The nanobody in this series covers a patch on the DNA translocase FtsK of Francisella tularensis where a largely polar helix face lies beside a mostly hydrophobic strand and a loop.

The target sequence, possibly one domain of the protein: KQTVIPQAQIDETSSLLEKTLNDFNINAKVVAAYPGPLITRYEIDLARGTKVSKLTNISQDLARALSTTAVRVVEVIPGKPYVGLELPNP

The starting nanobody: QVQLVESGGGLVQPGGSLRLSCAASGFNLRYNKMTWVRQAPGKGPEWIAVIVGDVPENRTDSTKGRFTISRDNAKNTLYLQMTSLKPEDTALYYCAKITTVDGDEYYRGPGTQVTVSS

The predicted pose of the binder on its target:
């Protein structure tokens, strides 16, 4: 397995995700990041009572705000209370 | 560069306590799943505890209730508080930054030795 995204970029994206989600009135924390060869998955802890559909409804707006082509929302991660956001590696 | 440096190990008597520290550089602990692992001579690695966000989870029954993982994000430092130490806890302890969903790849430090003996 070969990681192409620098750690500093992963940290910057994590910060930007939290800020961008807050701008859309979604209180969320990035709790993990898993870089892969083509995509990076960020695991998100949503504030209690936040519907995951809020996140899926703004996926295109998130892609635009993050200057990326797409953001894939992973609504259910088996065995974990988190949701996922998958971003293509630059 | 990602670096993890453990400290705080040493020789301690049974029933004693130690706090291990893991200084991280090159990344922010707050955005990463972190863990403590120990390895005794002739045994495989044993995953003690993991912390995701600020939520700890014990992974080894024999240390449950005695060992507590925590972190200070402002200092970028991970901790393992150990109490009621037993000779069976003697091992090399290291911290790790987990980089895959399955937990099968990680960056680790060189570790700090804990020896529990009379």
């Amino acid at each position: 397995k070969q990681t192409v995204i620098p750690q500093a970029q992963i940290d910057e994206t994590s910060s930007l995700l939290e800020k961008t989600l807050n701008d859309f009135n979604i209180n969320a924390k990035v709790v993990a990041a898993y870089p892969g060869p083509l995509i990076t998955r960020y695991e998100i802890d949503l504030a209690r009572g936040t519907k995951v559909s809020k996140l899926t409804n703004i996926s295109q707006d998130l892609a635009r705000a993050l200057s990326t082509t797409a953001v894939r929302v992973v609504e259910v991660i088996p065995g974990k209370p988190y949701v996922g956001l998958e971003l293509p590696n630059p | 560069q990602v670096q993890l440096v453990e400290s705080g190990g040493g020789l301690v008597q049974p029933g004693g306590s130690l706090r291990l520290s893991c200084a991280a550089s090159g990344f922010n602990l707050r955005y990463n799943k972190m863990t403590w692992v120990r390895q005794a001579p002739g045994k495989g690695p044993e995953w003690i505890a993991v912390i995701v966000g600020d939520v700890p989870e014990n992974r080894t029954d024999s240390t449950k209730g005695r060992f507590t993982i925590s972190r200070d994000n402002a200092k970028n430092t991970l901790y393992l508080q150990m109490t009621s130490l037993k000779p069976e806890d003697t091992a090399l302890y290291y911290c790790a930054k987990i980089t895959t969903v399955d937990g099968d790849e990680y960056y680790r430090g060189p570790g700090t030795q804990v020896t529990v003996s009379s």

All structures and outcomes here are computed predictions, plausible but untested by experiment. Residues are numbered sequentially along each chain, not by an antibody scheme. Each step alters the incumbent, the best design so far, and is compared with it.

## Step 1

What do G26T in CDR1 and V52D in CDR2 do together?

Result: The variant ranks far worse, with no reliable pose. In the incumbent, Gly26 grazes target Gln7, and Val52 rests against target Val31 and Tyr82. A charge on that hydrophobic surface is probably costly, but neither substitution is tested alone.

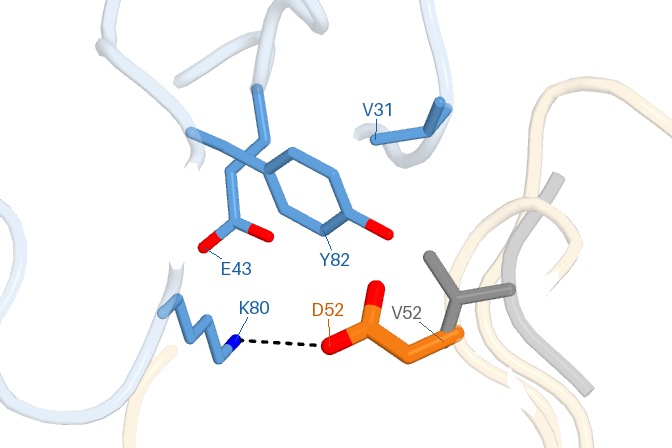
V52D near target Val31 and Tyr82, with the old side chain gray, the new one orange and target residues blue. These views use one predicted model apiece and draw its polar contacts as dashes; the text counts only contacts that most of the models share.

## Step 2

How does F27D in CDR1 fare?

Result: Predicted binding is greatly reduced. Binder Phe27 lies against target Gln7, and with aspartate there the complex cannot be modelled confidently. A small, charged group likely cannot replace the ring's broad packing surface.

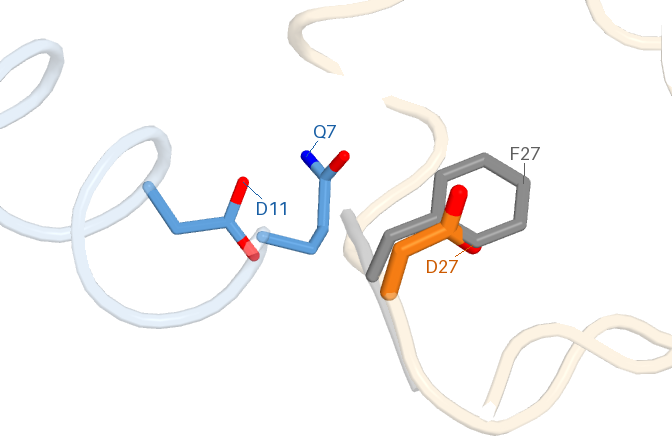
F27D beside target Gln7 and Asp11.

## Step 3

What follows from Y31L in CDR1?

Result: Computed binding goes down sharply. Binder Tyr31 spans target Asp11, Ser14 and Ser15 on the helix and Val30 on the strand, whereas the leucine variant has no dependable placement. Hydrophobicity alone seems insufficient here.

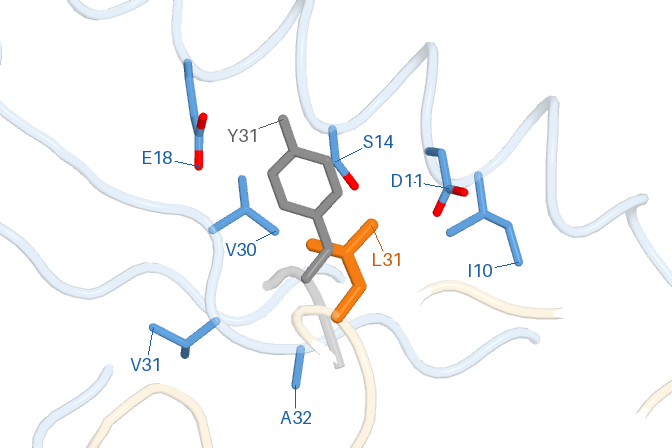
Y31L among target Asp11, Ser14, Glu18 and Val30.

## Step 4

What is the effect of T100K in CDR3?

Result: Predicted binding is essentially unchanged. Either side chain only brushes target Tyr34. Binder Glu105 loses its contact with target Lys1, apparently at little cost.

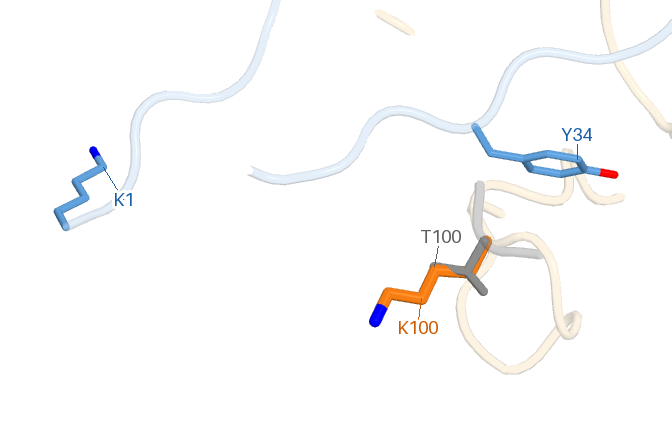
T100K with target Lys1 and Tyr34.

## Step 5

What happens when Y31T is paired with T100I?

Result: The modelled interaction gets much weaker, and the pose becomes uncertain. Binder Thr100 hardly meets the target, so losing Tyr31's packing across helix and strand is the likelier cause, though the pair leaves this unproven.

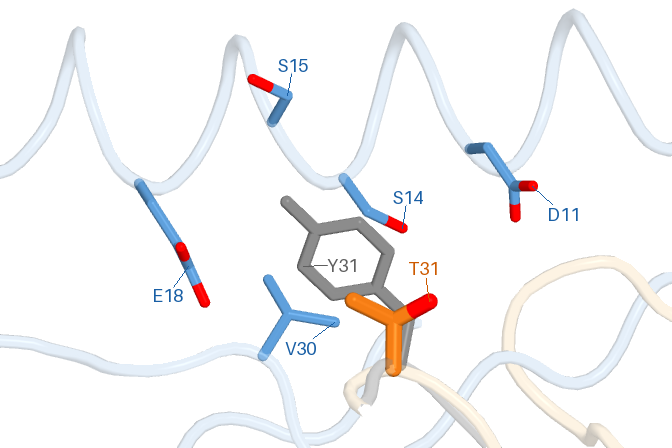
Y31T laid onto the incumbent's pose, near target Asp11, Ser14, Ser15 and Val30.

## Step 6

How do K33R in CDR1 and V101I in CDR3 perform?

Result: The design ranks about the same. Arginine keeps a positive charge near target Lys80, so any repulsion presumably remains. Binder Ile101 retains valine's contact with target Tyr34 and also reaches Arg41.

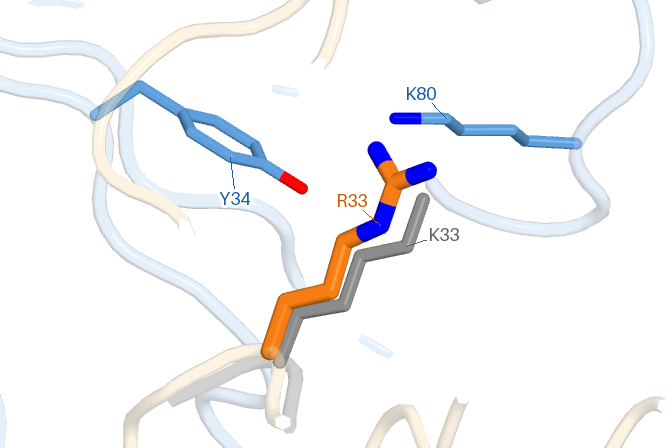
K33R near target Tyr34 and Lys80.

## Step 7

What does V101I do alone?

Result: Computed binding stays about level. The larger side chain again adds target Arg41 to its Tyr34 contact, while binder Glu105 parts from target Lys1. A new contact need not bring a net gain.

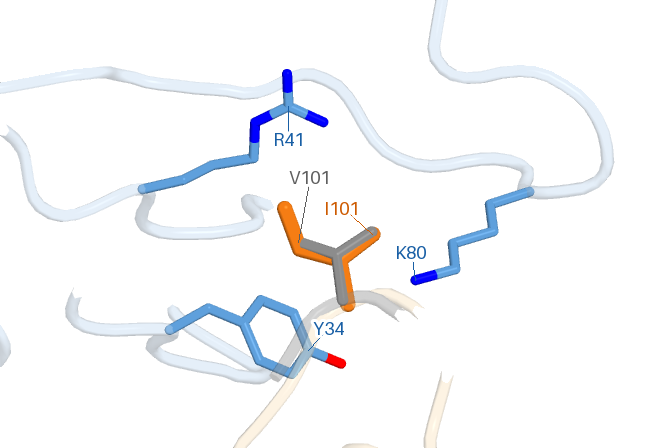
V101I with target Tyr34, Arg41 and Lys80.

## Step 8

Where does T99I in CDR3 rank?

Result: It ranks roughly level with the incumbent. Binder Thr99 skims target Tyr34 and Pro35, and isoleucine settles more closely against Pro35. The nonpolar pairing is reasonable but brings no evident benefit.

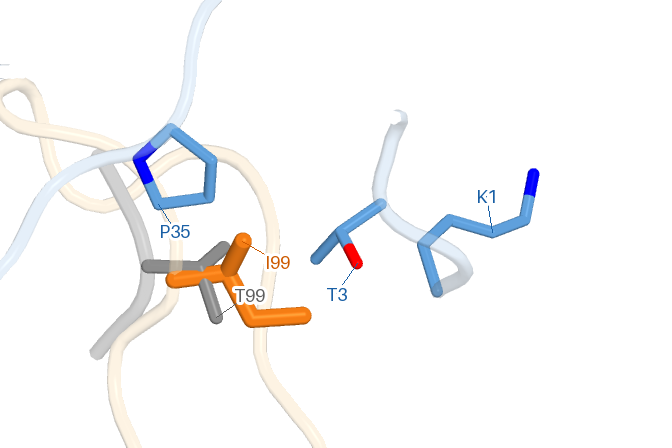
T99I near target Lys1, Thr3 and Pro35.

## Step 9

What comes of combining F27R and V52F?

Result: Predicted binding is heavily reduced, and no trustworthy pose emerges. Arginine replaces the ring against target Gln7, while phenylalanine may crowd target Val31 and Tyr82, where valine fits. Either or both could be responsible.

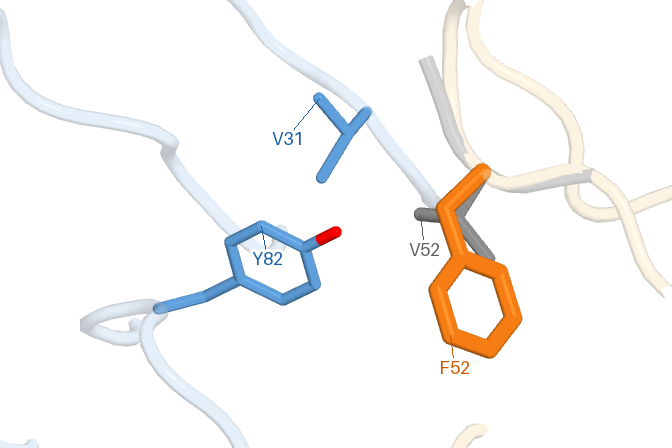
V52F laid onto the incumbent's pose, beside target Val31 and Tyr82.

## Step 10

How about T100A with V101T?

Result: The modelled interaction holds about steady. Binder residue 100 still only grazes target Tyr34, and Thr101 leans on that ring as the similarly shaped valine does. This stretch of CDR3 appears tolerant.

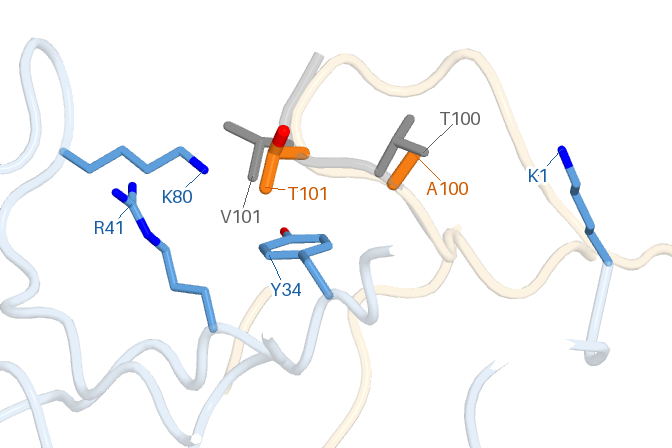
V101T and T100A with target Lys1, Tyr34, Arg41 and Lys80.

## Step 11

What does Y31F change?

Result: The variant ranks better and replaces the starting design as incumbent. Binder Phe31 keeps the contacts with target Asp11, Ser14, Ser15 and Val30, adds Glu18, and forms a backbone-to-backbone hydrogen bond with target Ala33. Shedding the hydroxyl may let the ring seat more snugly, while preserving the flat surface that leucine and threonine lack.

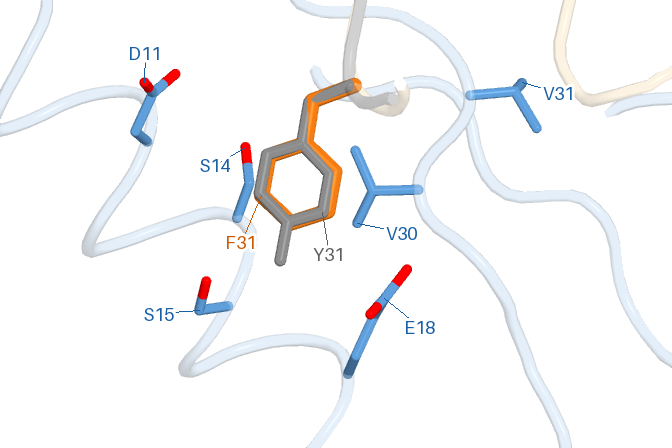
Y31F among target Asp11, Ser14, Ser15, Glu18 and Val30.

## Step 12

How does the design respond to R30Y in CDR1?

Result: Computed binding goes down steeply. Binder Arg30 forms a salt bridge with target Glu18, which neutral tyrosine cannot reproduce. That loss plausibly explains why the variant cannot be placed reliably.

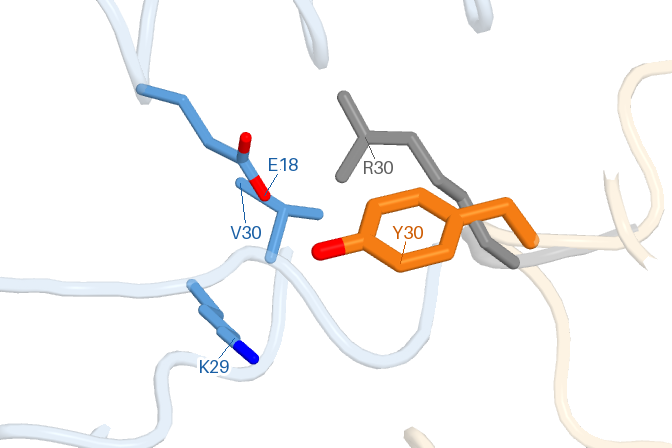
R30Y near target Glu18, Lys29 and Val30.

## Step 13

What is the joint effect of N28R in CDR1 and Y107H in CDR3?

Result: Predicted binding is improved, and both substitutions are carried forward. Like asparagine, binder Arg28 lies against target Asp11 and makes a backbone hydrogen bond to it, but it also hydrogen-bonds to target Ser15. A long, positive side chain should suit this acidic helix face. Binder residue 107 has no lasting target contact before or after, so Arg28 is the likelier contributor, although no variant separates them.

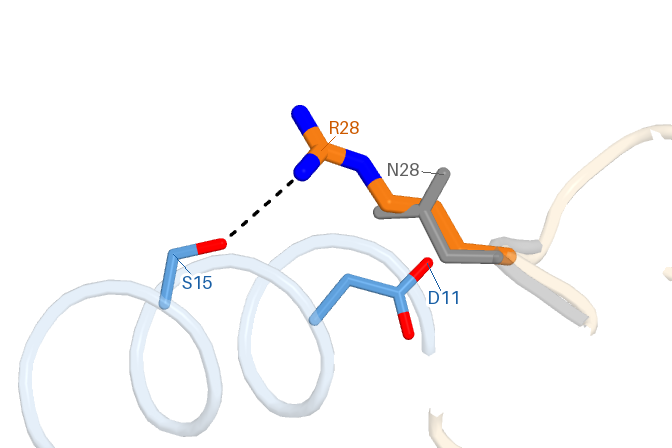
N28R beside target Asp11 and Ser15.

## Step 14

What happens with G53Q in CDR2?

Result: The design ranks far worse. Binder Gly53 scarcely reaches target Val31, whereas glutamine presses against both Val31 and Lys29. However, the backbone hydrogen bond between binder Phe31 and target Ala33 disappears, suggesting that the added bulk shifts CDR1 off the strand.

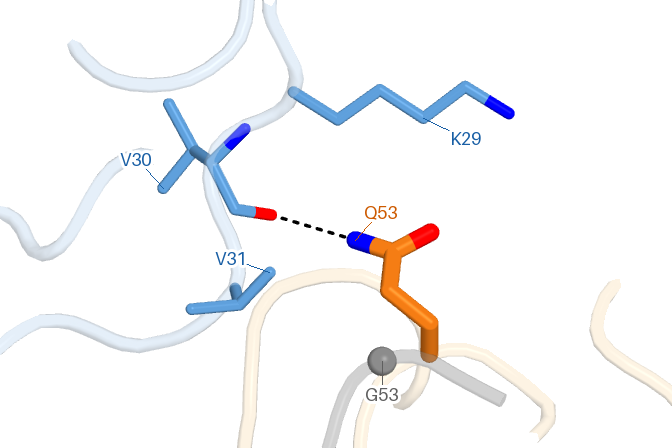
G53Q with target Lys29, Val30 and Val31.

## Step 15

How does F31K compare with the incumbent?

Result: The modelled interaction gets far weaker, leaving no credible pose. Although target Asp11 and Glu18 offer negative charges nearby, flexible lysine apparently cannot stand in for a ring packed between helix and strand.

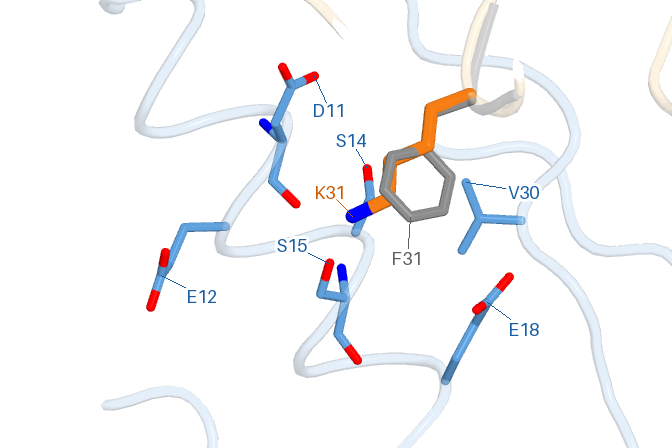
F31K laid onto the incumbent's pose, near target Asp11, Ser14, Glu18 and Val30.

## Step 16

What does N32W in CDR1 do?

Result: Computed binding goes up, and the variant becomes the incumbent. Binder Asn32 makes only glancing contact with target Gln7, Asp11 and Val31 through Ala33. Tryptophan nestles against target Gln7, Ile10, Ala33 and Pro35 and hydrogen-bonds to Asp11. Its large ring, which carries a hydrogen-bond donor, probably fills space that asparagine leaves open.

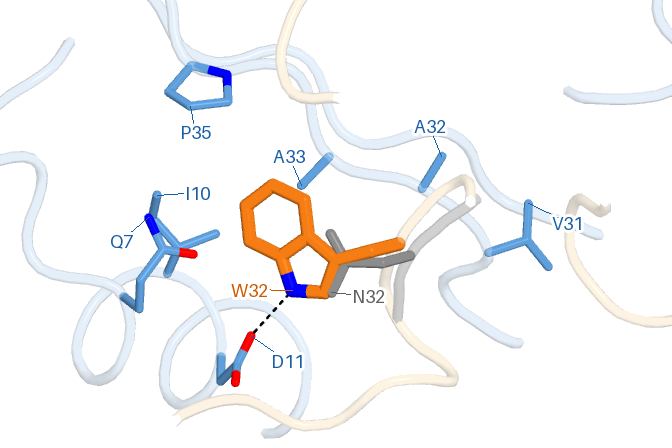
N32W among target Gln7, Ile10, Asp11, Ala33 and Pro35.

## Step 17

How does V101I fare in this background?

Result: Predicted binding is practically unchanged, so valine stays. Isoleucine again touches target Arg41 as well as Tyr34, with no clear advantage.

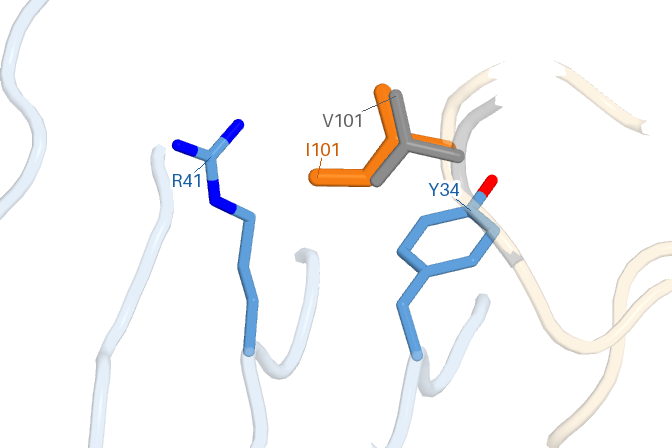
V101I beside target Tyr34 and Arg41.

## What the predictions favor

The best design carries N28R, Y31F, N32W and Y107H. It ranks far better than the start, and its interface is predicted with confidence.

Its sequence: QVQLVESGGGLVQPGGSLRLSCAASGFRLRFWKMTWVRQAPGKGPEWIAVIVGDVPENRTDSTKGRFTISRDNAKNTLYLQMTSLKPEDTALYYCAKITTVDGDEYHRGPGTQVTVSS

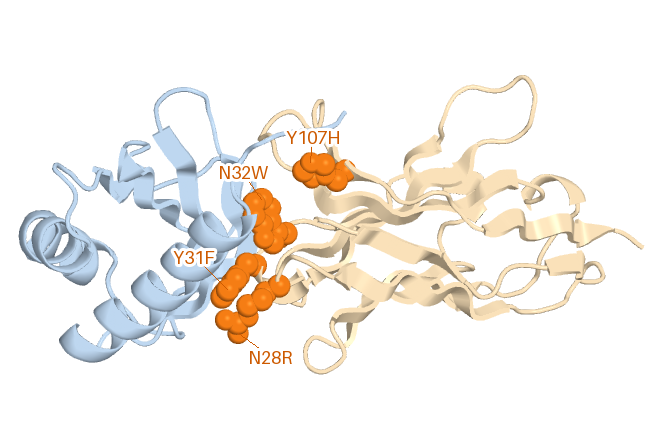
The whole final complex, with the target pale blue, the binder pale orange and side chains that differ from the start as orange spheres.

The predictions favor a binder whose CDR1 carries the interface. Aromatic side chains bridge the target's helix and strand: phenylalanine at binder position 31, in preference to tyrosine, and tryptophan at 32. Binder Phe27 covers target Gln7, which binder Val2 and Lys97 also contact. Along the acidic helix face, binder Arg30 pairs with target Glu18, and Arg28, tested only together with His107, reaches target Ser15.

In CDR2, small residues appear to suit the surface. Binder Val52 sits against target Val31 and Tyr82, with a backbone hydrogen bond to the latter in the final design, and Gly53 leaves room for the strand. CDR3 positions 99 to 101 accept several substitutions without a clear predicted gain.

The predictions argue against removing the rings at binder positions 27 and 31, giving up the salt bridge at 30, or adding bulk at 53. Charge or bulk at 52 also looks unfavorable, though that evidence comes only from paired substitutions.